The target was an (S)-ureidoglycine aminohydrolase cupin domain-containing protein from Pseudomonadota.

Target sequence: MTDFQTFAHLASIDLGEPEPKPTSISGDQFEASTTLWTSPDGALEVGVWECTPGRFTASRETNSETCHIVSGRVSLHGPDGRSEDVGPGEMLVLPKGWKGEWTIHEKTRKLYILHFEA

Starting nanobody (VHH) sequence: QLQLVESGGGLVQPGGSLRLSCEASGFTFPIKLMGWYRQAPGKQRELVAYIRIEGYTDYADSVKGRFTISRDNAKNTVYLQMNSLRPEDTAIYYCAKGGKDPDTDVFDYWGKGTPVTVSS

A model of the two together, with the target as the first chain:
Amino acid sequence: MTDFQTFAHLASIDLGEPEPKPTSISGDQFEASTTLWTSPDGALEVGVWECTPGRFTASRETNSETCHIVSGRVSLHGPDGRSEDVGPGEMLVLPKGWKGEWTIHEKTRKLYILHFEA
Amino acid sequence: QLQLVESGGGLVQPGGSLRLSCEASGFTFPIKLMGWYRQAPGKQRELVAYIRIEGYTDYADSVKGRFTISRDNAKNTVYLQMNSLRPEDTAIYYCAKGGKDPDTDVFDYWGKGTPVTVSS
């Protein structure tokens, strides 16, 4: 379709059943997500995600990720030990090639955009 | 039971071609992301190519223009057409699938691999 789409109430959209987070390294984390939109060629994906407190590993091999924190609070842990907190109303960008860890301090919901780069 | 089964590897002369196949079974379908890795002896595993269910593809610089990834979603099968093969393409080639986890771009399941040898 060549028309616009809107997505309201991001904080309350149903994400389905939580599942164990495969990359969790502490906290017995559960996550859920739903894809809201994918570009026709598949290069962009937009969705909402939620995760319980704990720490997990992450890497961006095929894409970058842009996130807006809807609720909760996280810390990003970079490869050189730098850490930074991100909370509601704030955003973050993980460029393609980034590897690091996340700490989820309280149940956190984010809007995410994945960009699969050529 | 979950399986990724590679086939199509073998011995080929420089300049030759091979077509790898990988059939997925037992997974919740459709699989959104599939790809090929390779690992030469003594080297780190490297991502060669990937394809999303919508058709978006990308390639390692070393294989661009020579390799083509494709998929048949009805058969849950991914292919790697390898043309103009060189000795440095010699490796075990692994099929992989991505998970559904948006926080990490991790291929979370691999096949056992199919060896490719390019040698005169």

Every structure and binding outcome described here was predicted by computation, and none was measured in an experiment.

## Tyr50Ala

Tyr50Ala, in the nanobody's CDR2 (residues are numbered sequentially along each chain), scored below the starting design, which served as the first template. The tyrosine had rested against target Thr62 and Phe116 and hydrogen-bonded to the Thr62 backbone. The mutant could not be placed reliably on the target, perhaps because a methyl group replaces neither the ring's surface nor its hydroxyl.

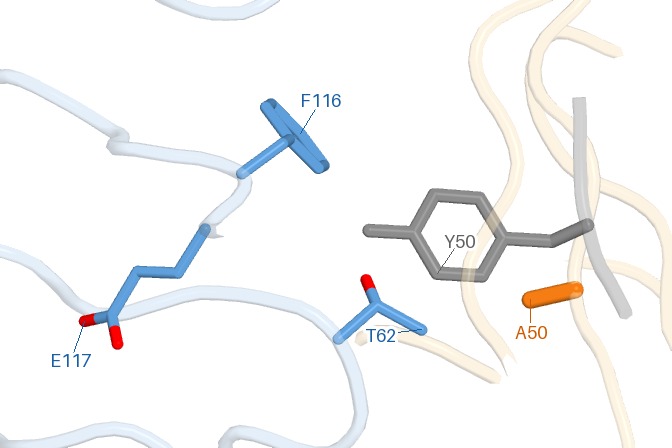
Tyr50Ala near target Thr62, Phe116 and Glu117, with the old side chain in gray, the new one in orange and target residues in blue. These views use one predicted model apiece and draw its polar contacts as dashes; the description keeps to bonds found in a majority of the models.

## Asp101Glu

Predicted affinity was essentially unchanged by Asp101Glu in CDR3. Aspartate had formed a salt bridge with target Lys21 while lying near the like charge of Glu31. The longer glutamate instead touched target Glu31 and Ala32 and hydrogen-bonded to Ser33, but approached another acid, Glu19. Neighboring loop residues also lost some contacts. Gains and losses apparently balanced, and the template was kept.

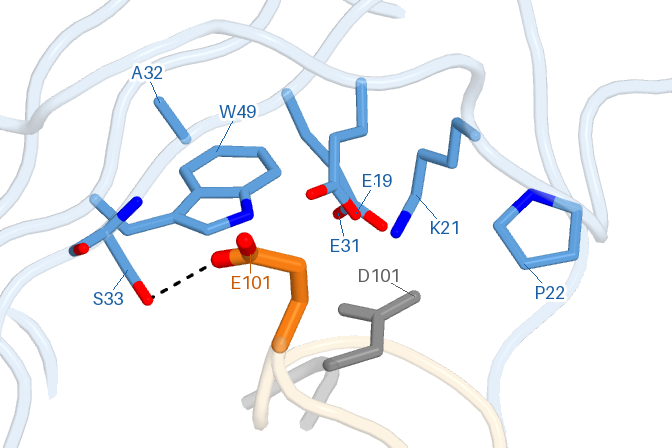
Asp101Glu among target residues including Glu19, Lys21, Glu31 and Ser33.

## Tyr56Asn

The CDR2 mutant Tyr56Asn was a far poorer predicted binder. Tyr56 had lain against target Gly42, Ala43, Phe116 and Ala118, with hydrogen bonds to the backbone of Asp41 and of the target's C-terminal residues. No dependable complex emerged with asparagine, which is probably too short to span these parts of the target.

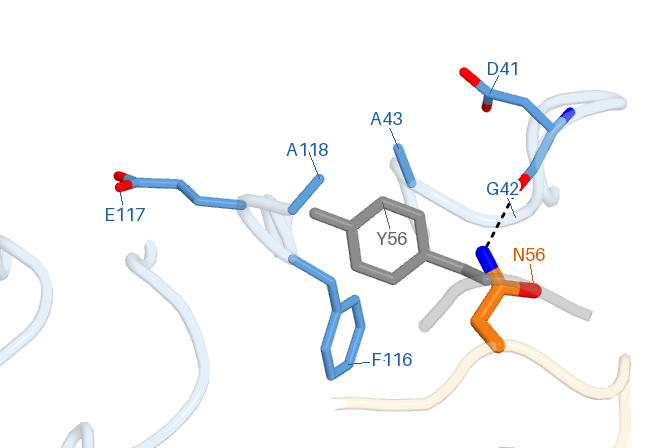
Tyr56Asn with target Asp41 to Ala43 and Phe116 to Ala118.

## Asp103Arg + Thr104Leu

Together, Asp103Arg + Thr104Leu in CDR3 were computed to be strongly unfavorable. Asp103 had formed salt bridges with target Lys21 and Lys110 and contacted Trp49 and Phe56, while Thr104 had touched target Thr23 and Ala58. The mutant's binding geometry was uncertain. A bulky cation facing lysines was a plausible cause, although the pairing prevented assigning the loss to either substitution.

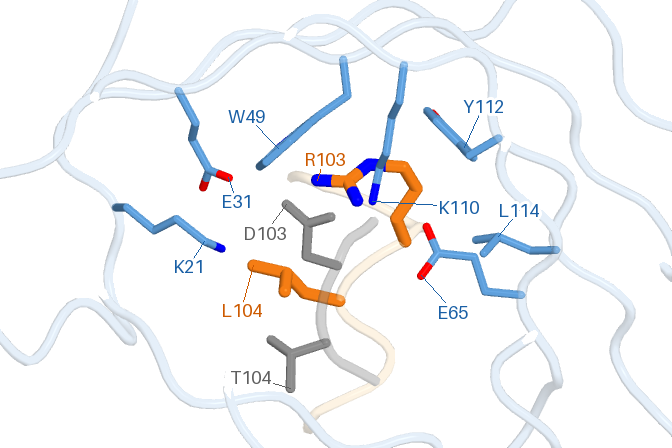
Asp103Arg + Thr104Leu laid onto the template's pose, near target Lys21, Glu31, Trp49 and Lys110.

## Lys32Tyr

With Lys32Tyr in CDR1, predicted affinity decreased sharply. Lysine had made a salt bridge with target Glu45 and a hydrogen bond to Thr35. Tyrosine can donate a hydrogen bond but has no positive charge to pair with a carboxylate, which may explain why the mutant found no convincing position on the target.

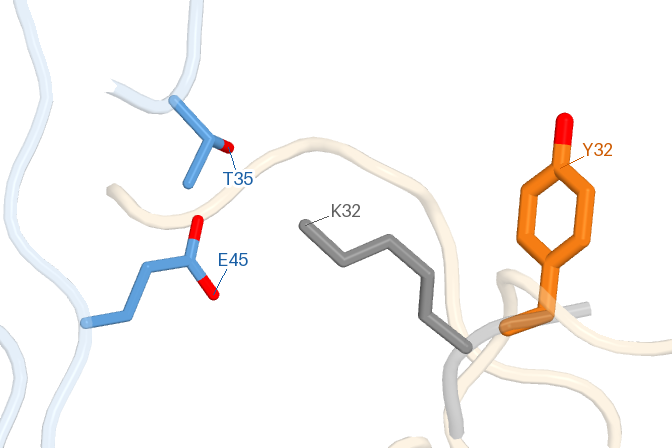
Lys32Tyr superimposed on the template's pose, beside target Thr35 and Glu45.

## Arg52Gly + Tyr56Leu

The CDR2 double mutant Arg52Gly + Tyr56Leu scored far below the template. Arg52 had paired with target Glu45, hydrogen-bonded to the Gly42 backbone and leaned on Phe116. Glycine removed that side chain entirely, and leucine lacked the ring and hydroxyl that Tyr56 had presented to the target's C-terminus. Either loss could have mattered, and there was no trustworthy model of the new contacts.

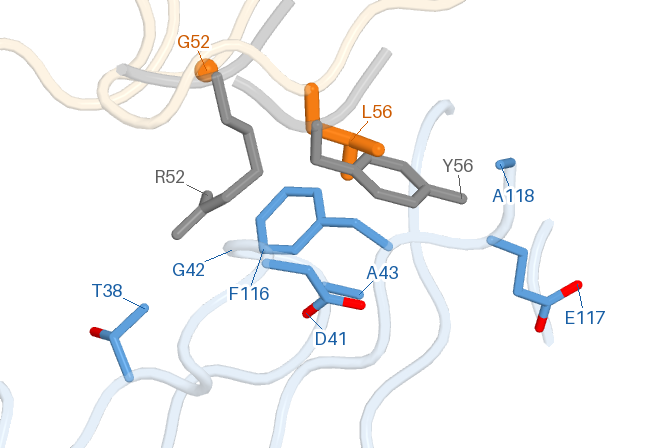
Arg52Gly + Tyr56Leu with target residues including Thr38, Gly42 and Phe116.

## Glu54Tyr + Tyr56Phe

Glu54Tyr + Tyr56Phe, also in CDR2, was predicted to bind much more weakly. Glu54 had sat against target Thr38 and Gly42, where a large ring might fit poorly. Phenylalanine preserved the ring at position 56 but lacked the hydroxyl for bonding to the target backbone. The mutant's placement was unresolved, and its result could not be attributed to the hydroxyl alone.

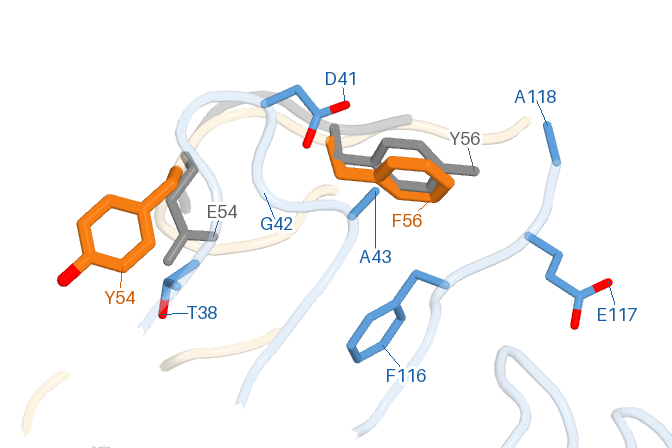
Glu54Tyr + Tyr56Phe near target Thr38, Asp41 to Ala43 and Phe116 to Ala118.

## Lys100Tyr

In CDR3, Lys100Tyr was computed to be unfavorable. The lysine had formed a salt bridge with target Glu19, which a neutral aromatic residue cannot reproduce. Loss of that attraction was a reasonable explanation, though the modelled complex was too uncertain to show what tyrosine did instead.

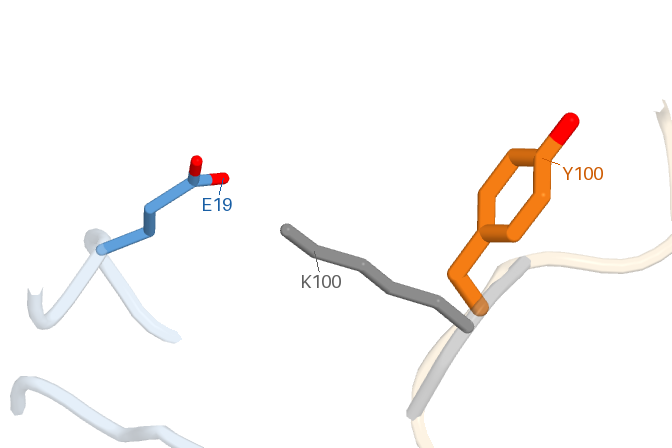
Lys100Tyr beside target Glu19.

## Leu33Met

Predicted affinity increased with Leu33Met in CDR1. Leucine had made no consistent contact with the target, whereas methionine just grazed target Phe116. Elsewhere, binder Asp105 lost its packing against target Asn63. A flexible, unbranched thioether suits the surface of an aromatic ring, although so light a touch explained the gain only tentatively. This mutant became the template.

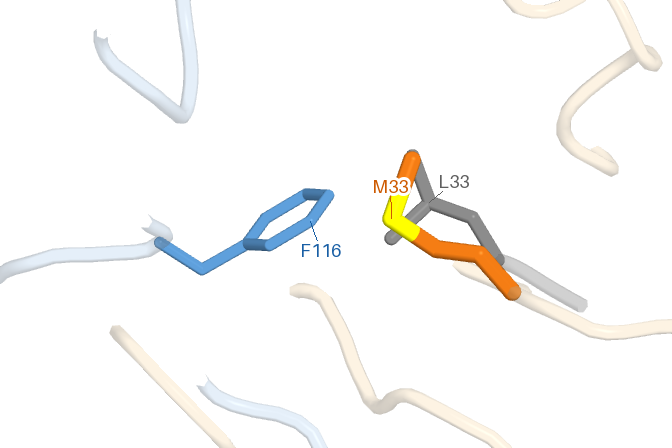
Leu33Met beside target Phe116.

## Met33Gly

Met33Gly gave a poorer predicted binder than the new template. The light contact with target Phe116 disappeared, as did the hydrogen bond from binder Tyr50 to the target Thr62 backbone, although framework Tyr37 gained packing against target Glu61. Taken with leucine, glycine suggested that position 33 benefited from a side chain long enough to reach the target.

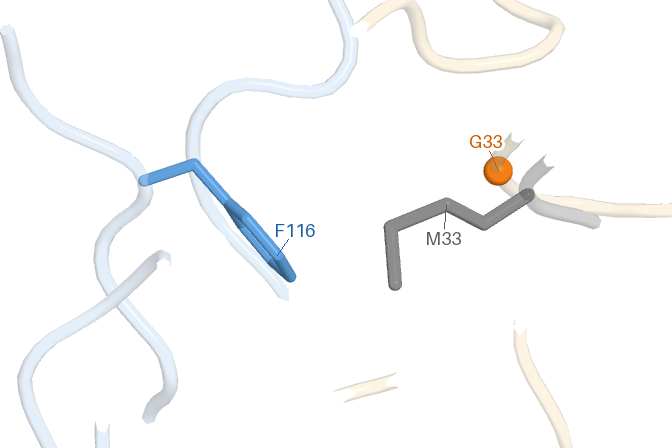
Met33Gly beside target Phe116.

## Arg52Ile + Val106Thr

Combining Arg52Ile + Val106Thr, in CDR2 and CDR3 respectively, decreased predicted affinity. Isoleucine still touched target Phe116 but lost arginine's salt bridge to Glu45 and its hydrogen bond to Gly42. Valine had only brushed target Thr23, and threonine now hydrogen-bonded to Ser59. Binder Met33 and Asp105 also gained contacts. The lost polar interactions may have outweighed these additions, but neither substitution was tested alone.

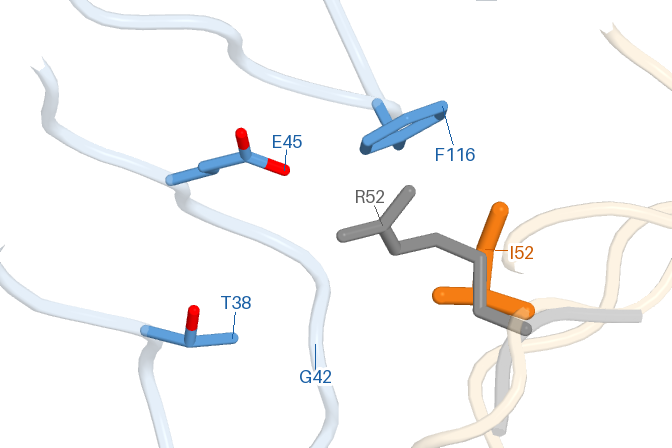
Arg52Ile with target Thr38, Gly42, Glu45 and Phe116.

## Thr104Tyr

The CDR3 mutant Thr104Tyr scored about level with the template and was not carried forward. Tyrosine kept threonine's packing against target Thr23 and Ala58 but lost its hydrogen bond to the Ser59 backbone. Binder Pro102 and Asp103 also gave up contacts with target Ser33 and Arg60, respectively. The position seemed to have room for a ring without profiting from one.

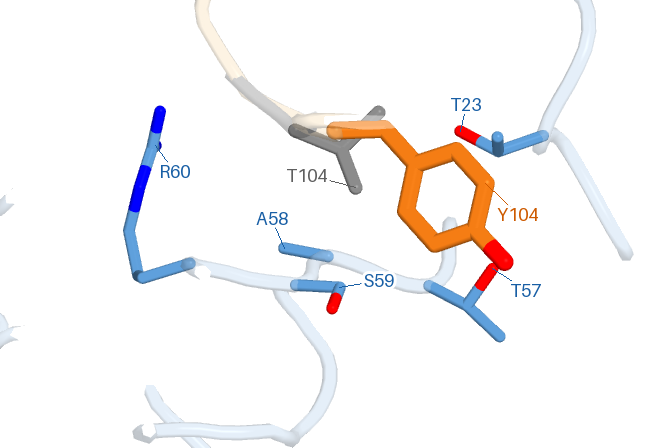
Thr104Tyr with target Thr23 and Thr57 to Arg60.

## Glu54Ile

A large decrease in predicted affinity followed Glu54Ile in CDR2. Isoleucine retained contact with target Gly42 but not Thr38. Binder Tyr56 lost its backbone hydrogen bond with target Asp41, and binder Asp58 lost a salt bridge with target Lys96. A branched, nonpolar residue may therefore have disturbed how the whole loop was seated.

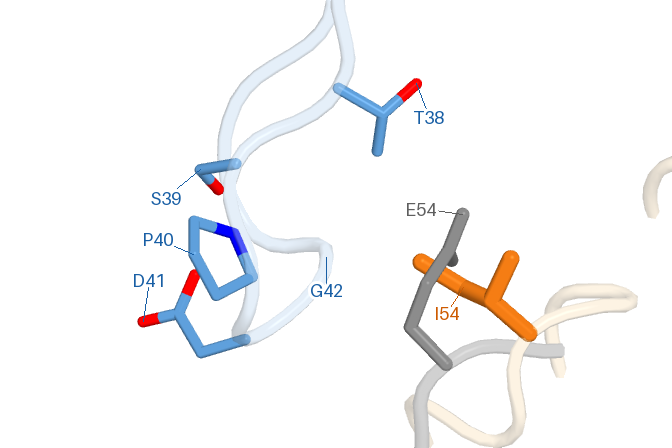
Glu54Ile against target Thr38 to Gly42.

## Asp58Asn + Thr104Asn

Asp58Asn + Thr104Asn, spanning CDR2 and CDR3, was predicted to bind more tightly. Position 58 exchanged its salt bridge with target Lys96 and its contact with Ala118 for a hydrogen bond to the Glu117 backbone. A neutral amide may suit that acidic end of the target. Asn104 kept the contacts with target Thr23 and the Ser59 backbone but left Ala58.

Elsewhere, binder Met33 settled against target Phe116 and binder Asp105 engaged target Glu61 and Asn63 more fully, while binder Tyr50 and Asp103 lost contacts. Neither substitution could be credited separately, and both joined Met33 in the template.

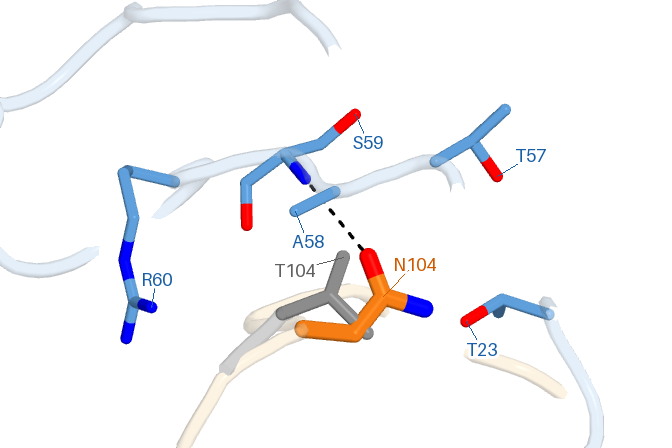
Thr104Asn with target Thr23 and Thr57 to Arg60.

## Glu54Ala

Against this template, Glu54Ala was computed to be highly unfavorable. Alanine scarcely reached target Thr38 and Gly42, where glutamate had packed, and binder Arg52 lost its hydrogen bond to target Gly42. As with isoleucine, a neighbor's bond to this target loop was lost. Glutamate may have helped to position CDR2, since its own modest contacts did not explain so large an effect.

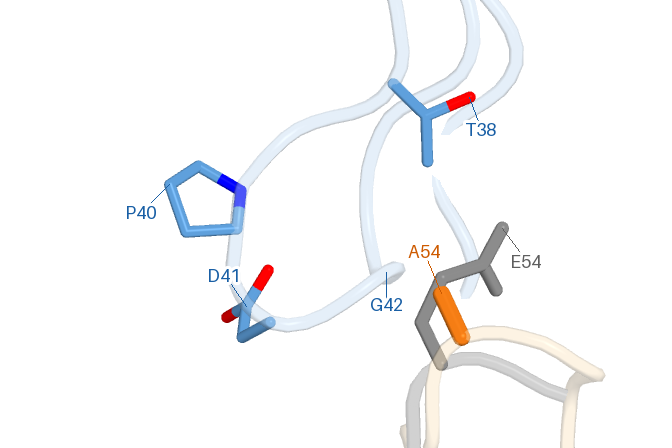
Glu54Ala with target Thr38, Pro40, Asp41 and Gly42.

## Tyr56Asn in the updated template

Tyr56Asn, now alongside Met33, Asn58 and Asn104, scored far below the template. Here tyrosine had covered target Gly42, Ala43 and Phe116 and bonded to the backbones of Asp41 and Phe116. Asparagine again yielded no credible bound arrangement, suggesting that the intervening substitutions had not relieved the dependence on tyrosine.

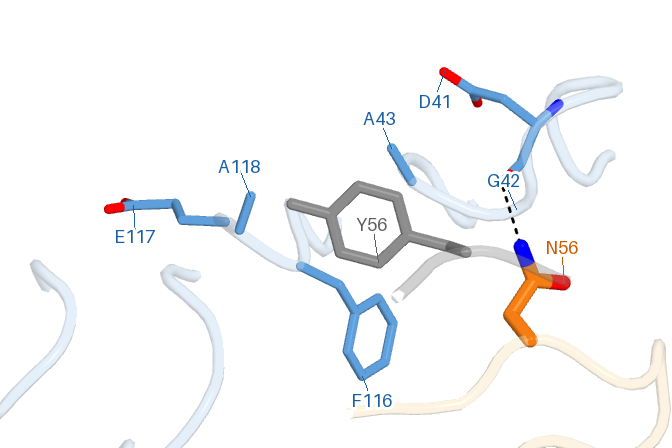
Tyr56Asn near target Asp41, Gly42, Ala43 and Phe116 to Ala118.

## Phe107Ile

Phe107Ile in CDR3 produced a much poorer predicted binder. Phenylalanine had rested on target Thr62, whereas isoleucine made no lasting contact. Binder Met33 also lost its packing with target Phe116, and binder Asp105 and Val106 lost contacts with target Glu61. These wider losses suggested that the ring had supported neighboring binder residues as well as touching the target.

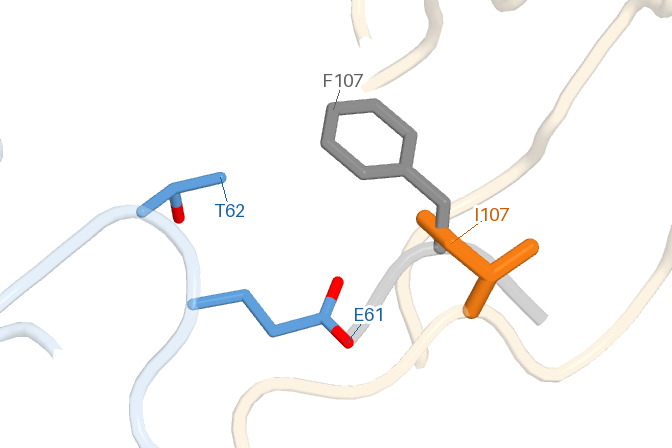
Phe107Ile beside target Glu61 and Thr62.

## Asp105Glu

The CDR3 mutant Asp105Glu was predicted to bind more weakly. Aspartate had nestled against target Ser59 to Asn63, forming a network of backbone and side-chain hydrogen bonds. Glutamate merely touched Ser59. Because the charge was unchanged, the likely problem was geometric: an extra methylene would move the carboxylate away from the donors arranged around it.

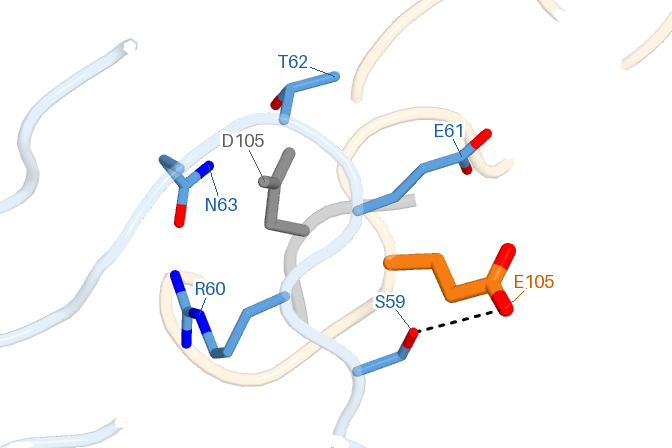
Asp105Glu with target Ser59 to Asn63.

## The resulting design and the target's preferences

The best design of the series carried Leu33Met + Asp58Asn + Thr104Asn. It was a far better predicted binder than the starting nanobody, and its interface was modelled with moderate confidence.

Final sequence: QLQLVESGGGLVQPGGSLRLSCEASGFTFPIKMMGWYRQAPGKQRELVAYIRIEGYTNYADSVKGRFTISRDNAKNTVYLQMNSLRPEDTAIYYCAKGGKDPDNDVFDYWGKGTPVTVSS

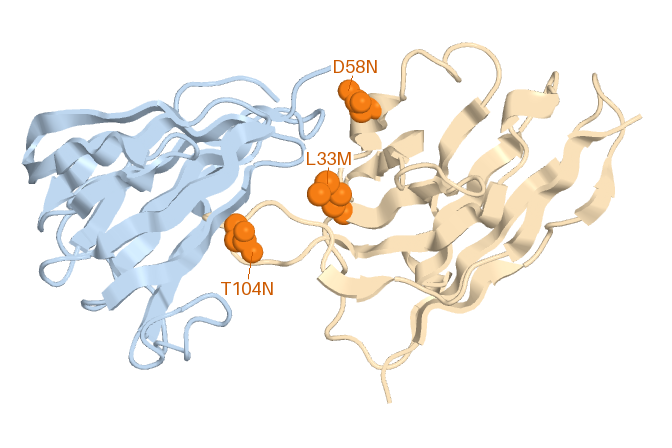
The whole final complex, with the target in pale blue, the binder in pale orange and the side chains that differ from the start as orange spheres.

In CDR1 and CDR2, the predictions favored positive charge from Lys32 and Arg52 facing target Glu45, and tyrosine at position 56 spanning target Gly42 and Phe116. They also favored Tyr50 against target Thr62 and glutamate at position 54 beside target Thr38. Methionine was preferred to leucine or glycine at position 33, and asparagines at positions 58 and 104 were favored as a pair.

In CDR3, the preferred binder offered the short carboxylate of Asp105 to target Glu61 through Asn63 and the ring of Phe107 to target Thr62. It kept Pro102 and Asp103 against target Trp49, although neither was varied alone. Lysine was preferred to tyrosine at position 100, even though its salt bridge was absent from the final model. Glutamate at position 101 and tyrosine at position 104 were tolerated without benefit.

The predictions argued against removing the positive charges near target Glu45, replacing the aromatic rings at binder positions 50, 56 and 107, making position 54 nonpolar, or lengthening the acid at position 105.